Recognition of Rpo11 by a nanobody

The target is Rpo11, a subunit of the DNA-directed RNA polymerase of a Candidatus Woesearchaeota archaeon. The binder is a nanobody of 118 residues, numbered sequentially along the chain rather than by an antibody scheme.

Target sequence: MEINVIEDKKGRLVFELHGEGHGFCNALKSALWQQKGVKVAGYNVDHPLTGVPTFVVEADNPRAALKAAAEQLKKDLDELAKEVKKL

Starting nanobody: QVQLVESGGGLVQAGGSLRLSCAASGSSFSSYHMGWYRQAPGKQRDFLAVIKINGTTEYADSVKGRFTISRDNAKNTAYLQMNSLKVEDTAVYYCAAIAAYGYMQDYWGQGTQVTVSS

Co-folded model of the target and the binder:
């Protein structure tokens, strides 16, 4: 997974997320919408075979929102791992 | 599947008010963040307001203090109260249902025209 920043200005971050598909991108989108100050969060894939997911995040602080969303995903995975141990 | 129908658009004089409604059909309305966006001719779609599933709101700076978003989960409806309208508010206004969870899909309305005359 690699992030390529396309646009980085006050209130708006646009980046490509290389090496990931719809599954991870939908989870990240959902986590972004949990963050305070998020106004726009979504991604698009221009070409189904060769396209790279491109995210748009508009927020009071898009980089902070992205960081917090990533930490939420880590927390969710830790919770899953705890539940799996109980099986 | 969710269908969204906007209503309440029309022609209004500058300084006037309109209230837009976005009626959602289908179940699970309470699991969607509800948003309003607009697009003027020749411009990109702009964010206006969102009301999240926990009831918190965010606004674009250009409409803060003039526009108020709300929702009524019992009626499966989101609203945008628009006060102190300006000619530059003229656009097609779109309602969006934004999936709050997992693999749920986003939905968009077809839009309603708002025209503000001087």
């Amino acid at each position: 997974m690699e992030i390529n920043v396309i646009e980085d200005k006050k209130g708006r971050l646009v980046f490509e997320l290389h090496g990931e598909g719809h599954g991870f991108c939908n989870a990240l989108k959902s986590a972004l919408w949990q963050q305070k100050g998020v106004k726009v969060a979504g991604y698009n894939v221009d070409h189904p075979l060769t396209g790279v997911p491109t995210f748009v995040v508009e927020a009071d602080n898009p980089r902070a929102a992205l960081k917090a969303a990533a930490e939420q995903l880590k927390k969710d995975l830790d919770e899953l791992a705890k539940e799996v141990k109980k099986l | 599947q969710v269908q969204l129908v906007e209503s309440g658009g029309g022609l209004v004089q500058a300084g006037g008010s309109l209230r837009l409604s976005c009626a959602a059909s289908g179940s699970s309305f309470s699991s969607y963040h509800m948003g309003w966006y607009r697009q003027a001719p020749g411009k990109q779609r702009d964010f206006l307001a969102v009301i999240k599933i926990n009831g918190t709101t965010e606004y674009a700076d250009s409409v803060k203090g003039r526009f108020t978003i709300s929702r009524d989960n019992a009626k499966n409806t989101a609203y945008l109260q628009m006060n102190s309208l300006k000619v530059e508010d003229t656009a097609v206004y779109y309602c969006a249902a934004i999936a709050a969870y997992g693999y749920m899909q986003d939905y968009w309305g077809q839009g309603t025209q708002v025209t503000v005359s001087s």

The site on the target takes in helical residues (H22, N26, K29, S30, W33, Q34), loop residues (Q35 through V38, and V45) and strand residues (K39, V40, Y43, N44). All structures and effects on binding described here are computed, and none has been tested by experiment. Each round makes one or more swaps in the template, the best nanobody so far. The first template is the starting design, which has no reliable placement on the target.

Round 1 combines T57I and E58D in CDR2 with M104E in CDR3, and scores above the start. The nanobody now has a defined pose, in which D58 hydrogen-bonds to the backbone of target G37. Its E104 only grazes target K29, and I57 makes no lasting contact. The D58 bond is the clearest new interaction, but the credit cannot be divided. This design becomes the template.

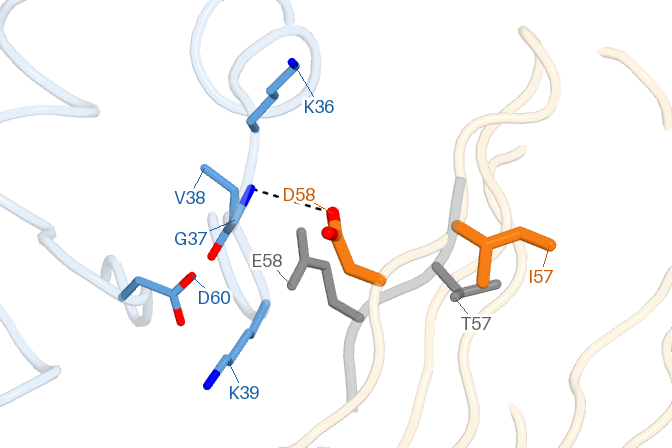
E58D and T57I near target K36, G37, V38 and K39, with old side chains in gray, new ones in orange and target residues in blue. Dashes in these pictures mark polar contacts in a single prediction; the discussion ignores those that don't recur across predictions.

Round 2 makes S31T in CDR1 and scores level with the template. Neither serine nor threonine holds a contact with the target here, so the extra methyl group appears to have nothing to act on. The template keeps S31.

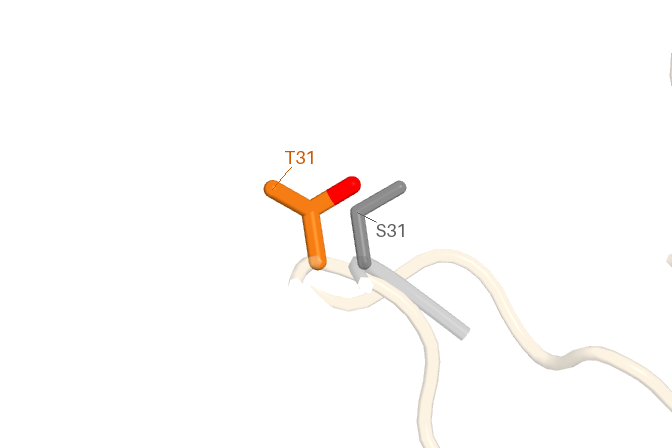
S31T, with no target residue close enough to be drawn.

In round 3, D58N is computed to be unfavorable. The template's aspartate bonds to the backbone of target G37, whereas the asparagine variant has no dependable pose. The two side chains are nearly the same size, which suggests that the charge matters: a carboxylate is a stronger hydrogen-bond acceptor, and target K36 and K39 lie nearby. D58 stays.

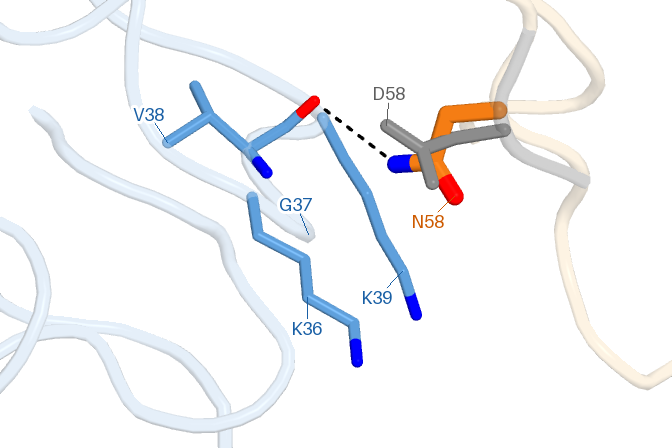
D58N beside target K36, G37, V38 and K39.

Round 4 brings together K52F in CDR2 with A100T and D106K in CDR3, and scores far below the template. In the template, K52 hydrogen-bonds to the backbone of target W33 and Q35, the main chain of A100 bonds to target S30, and D106 forms a salt bridge with target K29. Phenylalanine cannot donate the lysine's bonds, and K106 would set like charges together. Either could explain why the pose dissolves, and all three swaps are dropped.

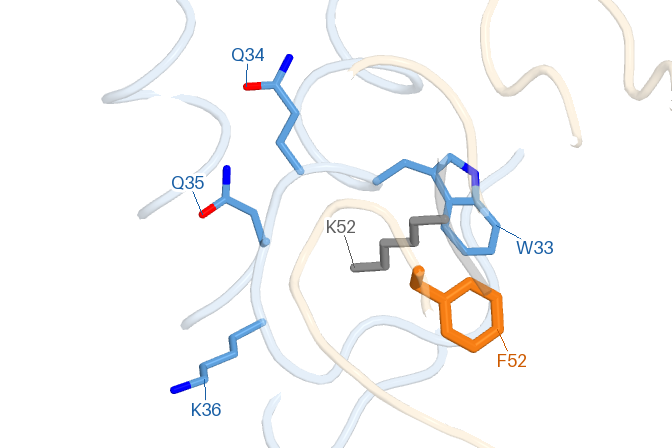
K52F beside target W33, Q34, Q35 and K36.

The swaps of round 5, Y59I in CDR2 with Y103D and E104H in CDR3, are computed to be favorable. Position 59 stays clear of the target. D103 comes lightly against target N26, where the tyrosine had no stable contact, and H104 brushes target K29 much as the glutamate did. Elsewhere, the binder's D58 now rests against target K36. These small changes do not single out a cause, and all three swaps enter the template.

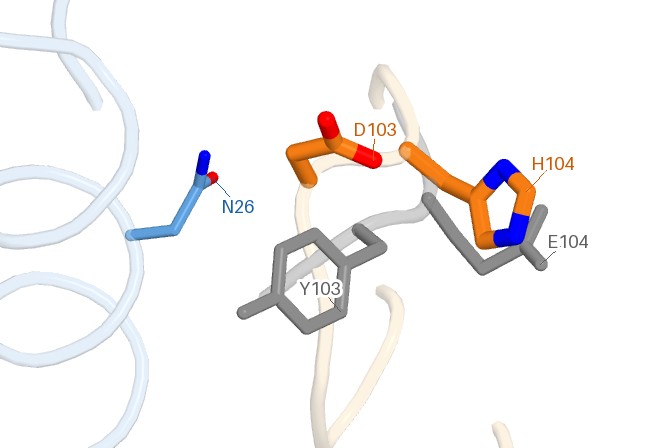
E104H and Y103D, with target N26.

Round 6 pairs N54D in CDR2 with A99H in CDR3, and the pair scores above the template. Neither position holds a target contact before or after, and D58 loses its packing on target K36, so direct contacts do not explain the gain. An effect on loop shape is possible. Both swaps are carried forward.

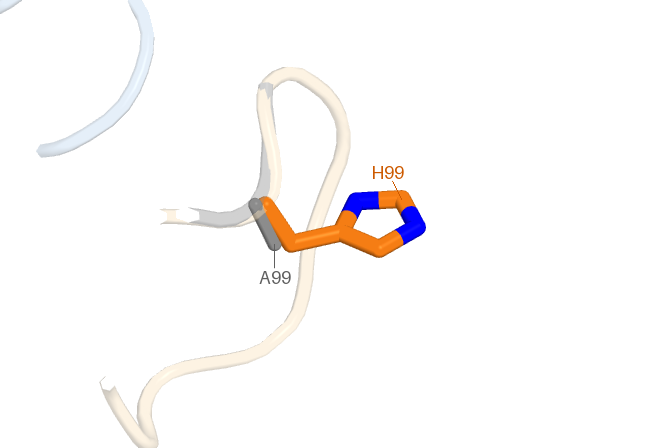
A99H, with no target residue within drawing range.

D103P, in round 7, is computed to be strongly unfavorable. In the current template the main chain of D103 hydrogen-bonds to target K29. Proline has no amide hydrogen and restricts the backbone, so it may prevent CDR3 from taking the shape this bond needs. The variant finds no convincing position on the target, and D103 remains.

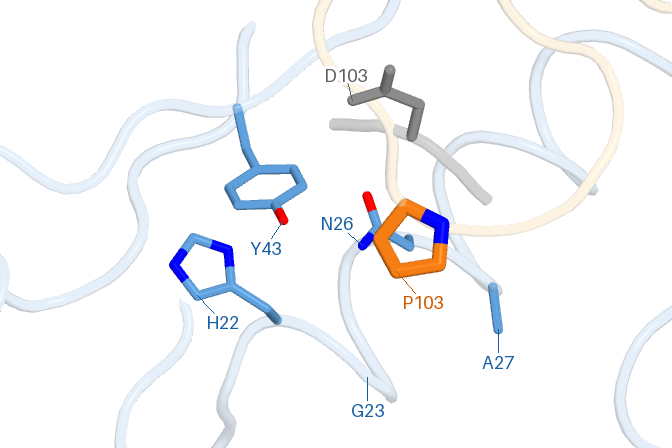
D103P laid onto the template's pose, near target H22, N26, A27 and Y43.

Round 8 tries G102A with D106G and scores far below the template. The backbone of G102 bonds to target N26, while D106 pairs with target K29. Alanine adds bulk at the first position, and glycine removes the charge from the second. No reliable pose survives, and the pair is discarded.

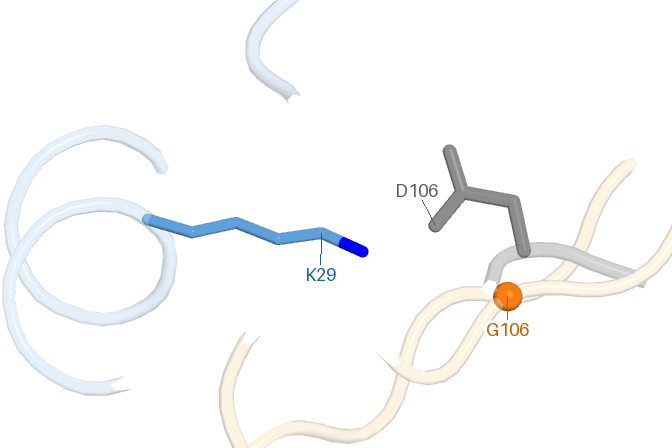
D106G laid onto the template's pose, with target K29.

With K52N, Y101D and D106E, round 9 scores well below the template, and the placement becomes uncertain. Asparagine probably cannot reach the backbone of target W33 and Q35 as K52 does. Y101 has only a glancing contact with target S30 to lose. Glutamate keeps the charge that D106 offers target K29 but carries it farther out; with two other swaps present, its own effect is unknown. None is kept.

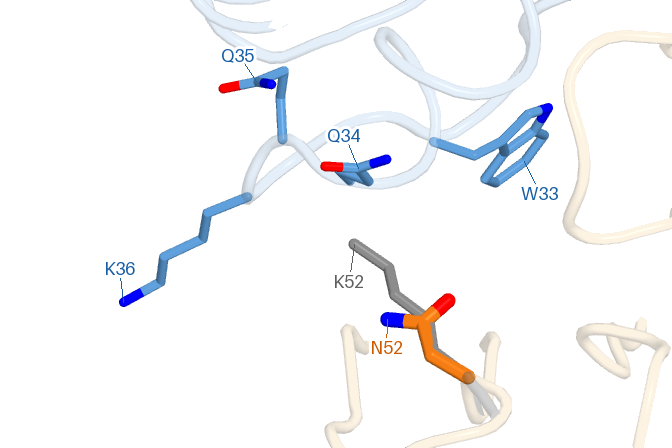
K52N laid onto the template's pose, beside target W33, Q34, Q35 and K36.

Round 10 joins I98S and H104F in CDR3, a combination computed to be highly unfavorable. I98 lies against target W33, and a small polar serine would leave much of that ring uncovered. H104 in this template packs against target H22 and Y43, and its main chain bonds to target N26 and K29. Phenylalanine retains a ring but loses the polar nitrogens. The variant has no settled pose and is set aside.

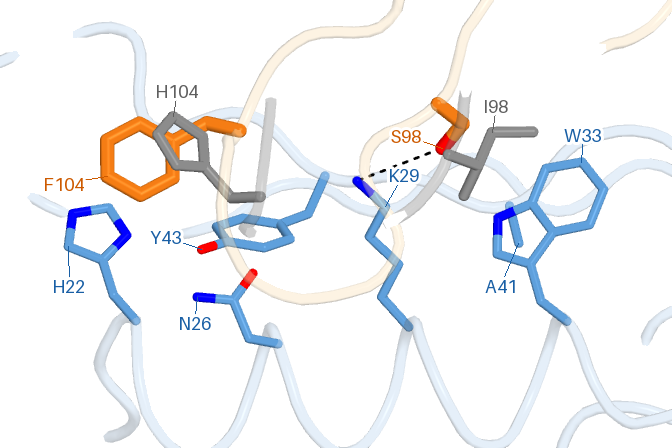
H104F and I98S, with target H22, N26, K29, W33 and Y43.

In round 11, Y101D, G102A and D106R together score far below the template, leaving no trustworthy pose. They alter the residues that meet target S30, N26 and K29, respectively. Arginine in place of the salt-bridging aspartate would be expected to repel K29, although the other two swaps have also appeared in low-scoring designs. The template is unchanged.

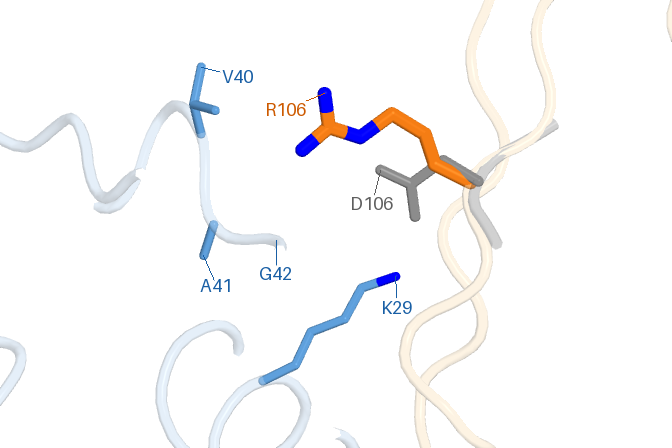
D106R laid onto the template's pose, near target K29, V40, A41 and G42.

Round 12 makes D58Q and H104W, and scores far below the template. A pose persists, and Q58 even extends its bonding to the backbone of target V38 as well as G37, against which it packs. W104 keeps the contacts with target N26 and Y43 but loses those with H22 and K29, while the binder's V50 parts from target W33. The bulky indole may shift the nanobody, and the lost charge at 58 may also count. Extra bonds at one position do not ensure a better interface, and neither swap is kept.

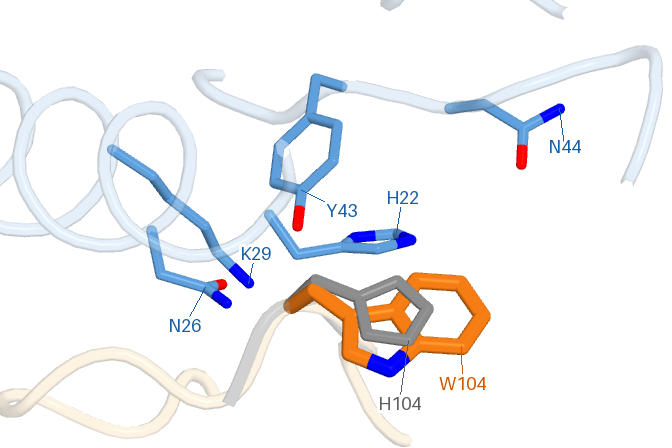
H104W among target H22, N26, K29, Y43 and N44.

Round 13, I98A with D103G, is computed to be very unfavorable. Alanine is too short to cover target W33 as isoleucine does. Glycine could still make the main-chain bond from position 103 to target K29, but it may loosen the loop. The nanobody is no longer placed with confidence, and both swaps are rejected.

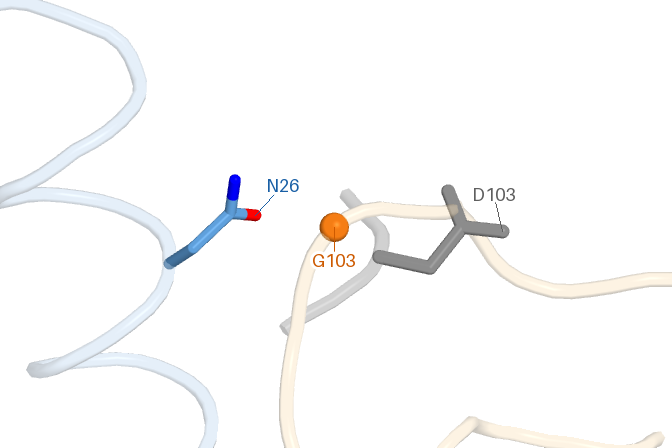
D103G laid onto the template's pose, with target N26.

V50N and D58S, both in CDR2, score far below the template in round 14. The first puts a polar amide where valine packs against target W33. The second shortens and neutralizes the side chain that bonds to the backbone of target G37. Either may contribute to the loss of a defined pose, and V50 and D58 are retained.

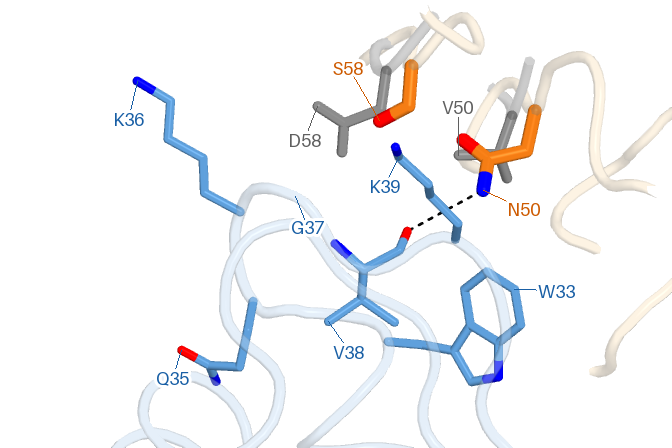
V50N and D58S beside target W33 and the stretch from Q35 to K39.

Round 15 makes G102N alone, and it is computed to be strongly unfavorable. The glycine bonds to target N26 through its main chain, which asparagine could do in principle, yet the variant has no reliable pose. The position probably lacks room for a side chain, or needs a backbone shape that glycine adopts most easily. G102 stays.

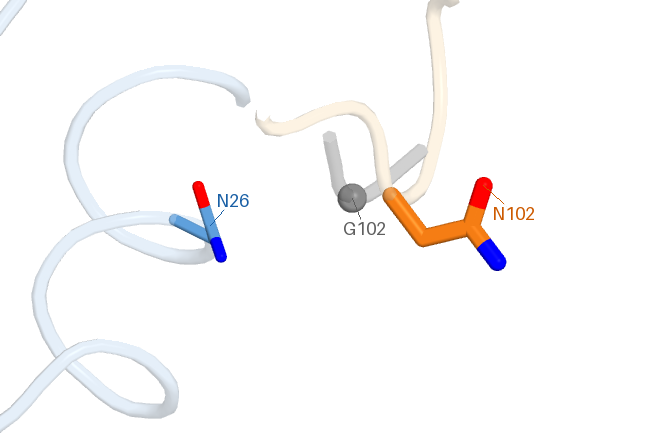
G102N, with target N26.

In round 16, H104E scores above the template. Glutamate keeps the main-chain bonds to target N26 and K29 and the packing on Y43. It gives up the contact with target H22 but gains a hydrogen bond to the backbone of target V45, which plausibly outweighs both that and the loss of the bond from G102 to target N26. The swap reverses part of round 5, hinting that the gain there came from the other swaps, though the background has since changed. E104 joins the template.

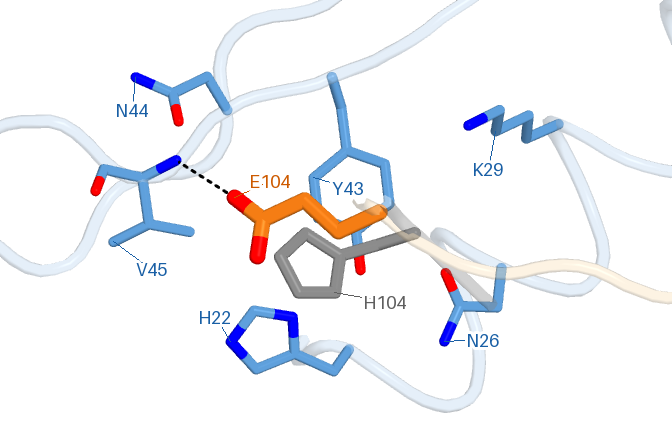
H104E among target H22, N26, K29, Y43, N44 and V45.

Round 17 combines D58T, Y101S and G102L, and scores far below the new template. Threonine removes the carboxylate that bonds to target G37. Y101 and G102 now only skim the target helix, at S30 and at N26 and S30 respectively, but leucine may be too large for the glycine's place. The pose is lost, and the swaps are dropped.

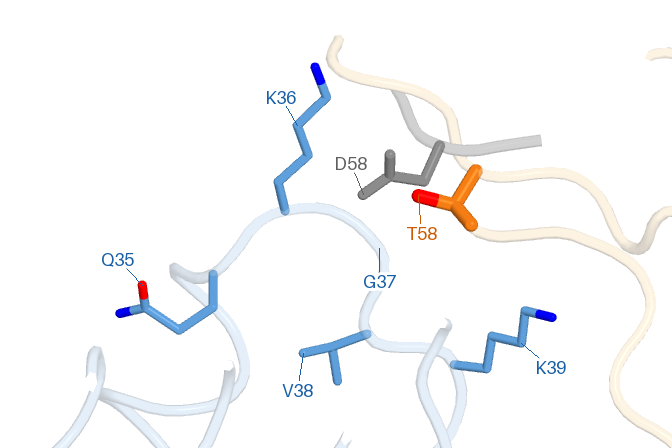
D58T beside target Q35 through K39.

The round 18 set, A100Y, G102Q and E104L, is computed to be markedly unfavorable and yields no clear placement. Large side chains replace A100, whose backbone bonds to target S30, and the neighboring G102, and may crowd the helix. Leucine at 104 could still pack on target Y43, but its side chain cannot bond to the backbone of V45. The template stands.

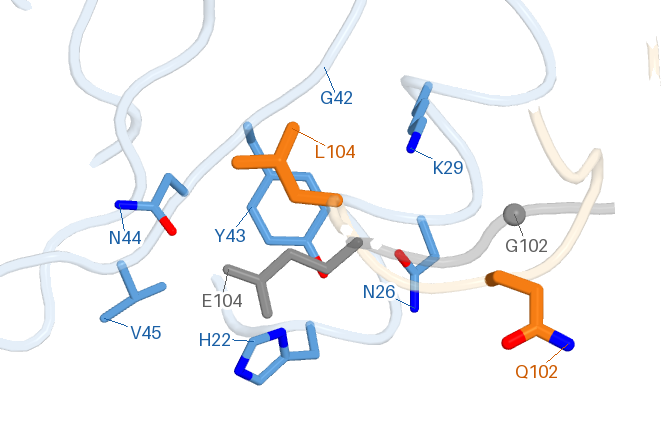
E104L and G102Q laid onto the template's pose, near target H22, N26, K29, Y43 and V45.

Round 19 makes G102Q, D103R and D106K, which score far below the template. Both aspartates engage target K29, D103 by its main chain and D106 by a salt bridge. Making them basic would surround that lysine with positive charge, and the glycine is replaced as well. No credible pose results, and none of the swaps is adopted.

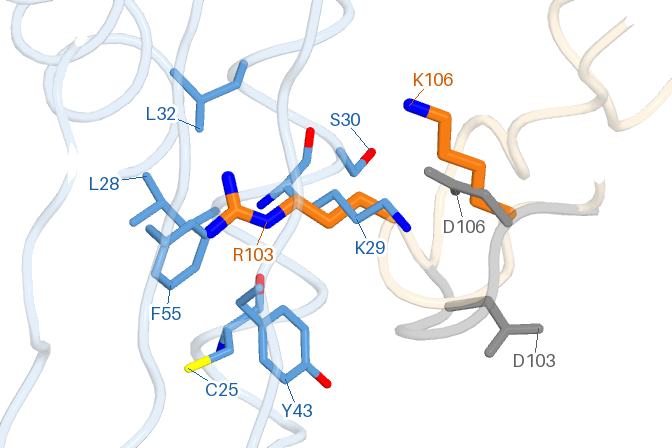
D103R and D106K laid onto the template's pose, near target L28, K29, S30 and Y43.

The best design is the template from round 16. It carries N54D, T57I, E58D, Y59I, A99H, Y103D and M104E, and scores far above the start, with a predicted interface of moderate confidence.

Final nanobody: QVQLVESGGGLVQAGGSLRLSCAASGSSFSSYHMGWYRQAPGKQRDFLAVIKIDGTIDIADSVKGRFTISRDNAKNTAYLQMNSLKVEDTAVYYCAAIHAYGDEQDYWGQGTQVTVSS

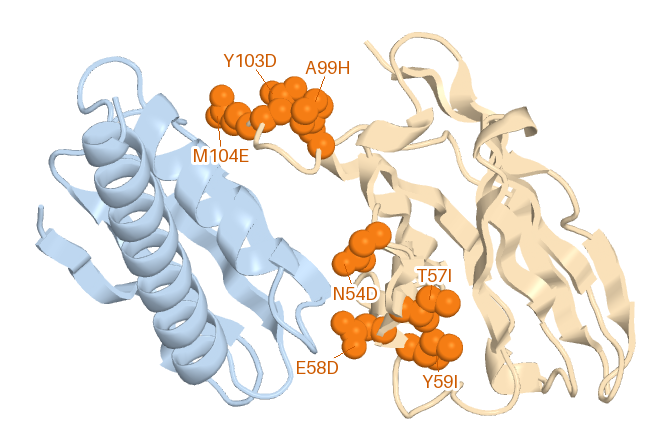
The final complex, with the target in pale blue, the nanobody in pale orange and side chains that differ from the start as orange spheres.

The predictions favor a binder that covers target W33 and bonds to the exposed backbone nearby. The nanobody's H33, V50 and I98 pack on the tryptophan, and designs with smaller or polar residues at 50 or 98 fare poorly. Its long, basic K52 reaches the backbone of target W33 and Q35, and its short, acidic D58 reaches that of G37. From the framework, Y37 bonds to the backbone of target K39 while F47 packs against that residue; neither was varied.

Along the target helix, the predictions favor a compact, acidic CDR3. Its A100, D103 and E104 use their main chains to bond to target S30, K29 and N26, E104 also reaches target Y43 and V45, and D106 pairs with target K29. Single swaps support aspartate at 58, glycine at 102 and glutamate at 104, and argue against proline at 103. The combined swaps add weaker cautions against positive charge facing target K29, bulk at 100, large nonpolar side chains at 104, and replacing K52.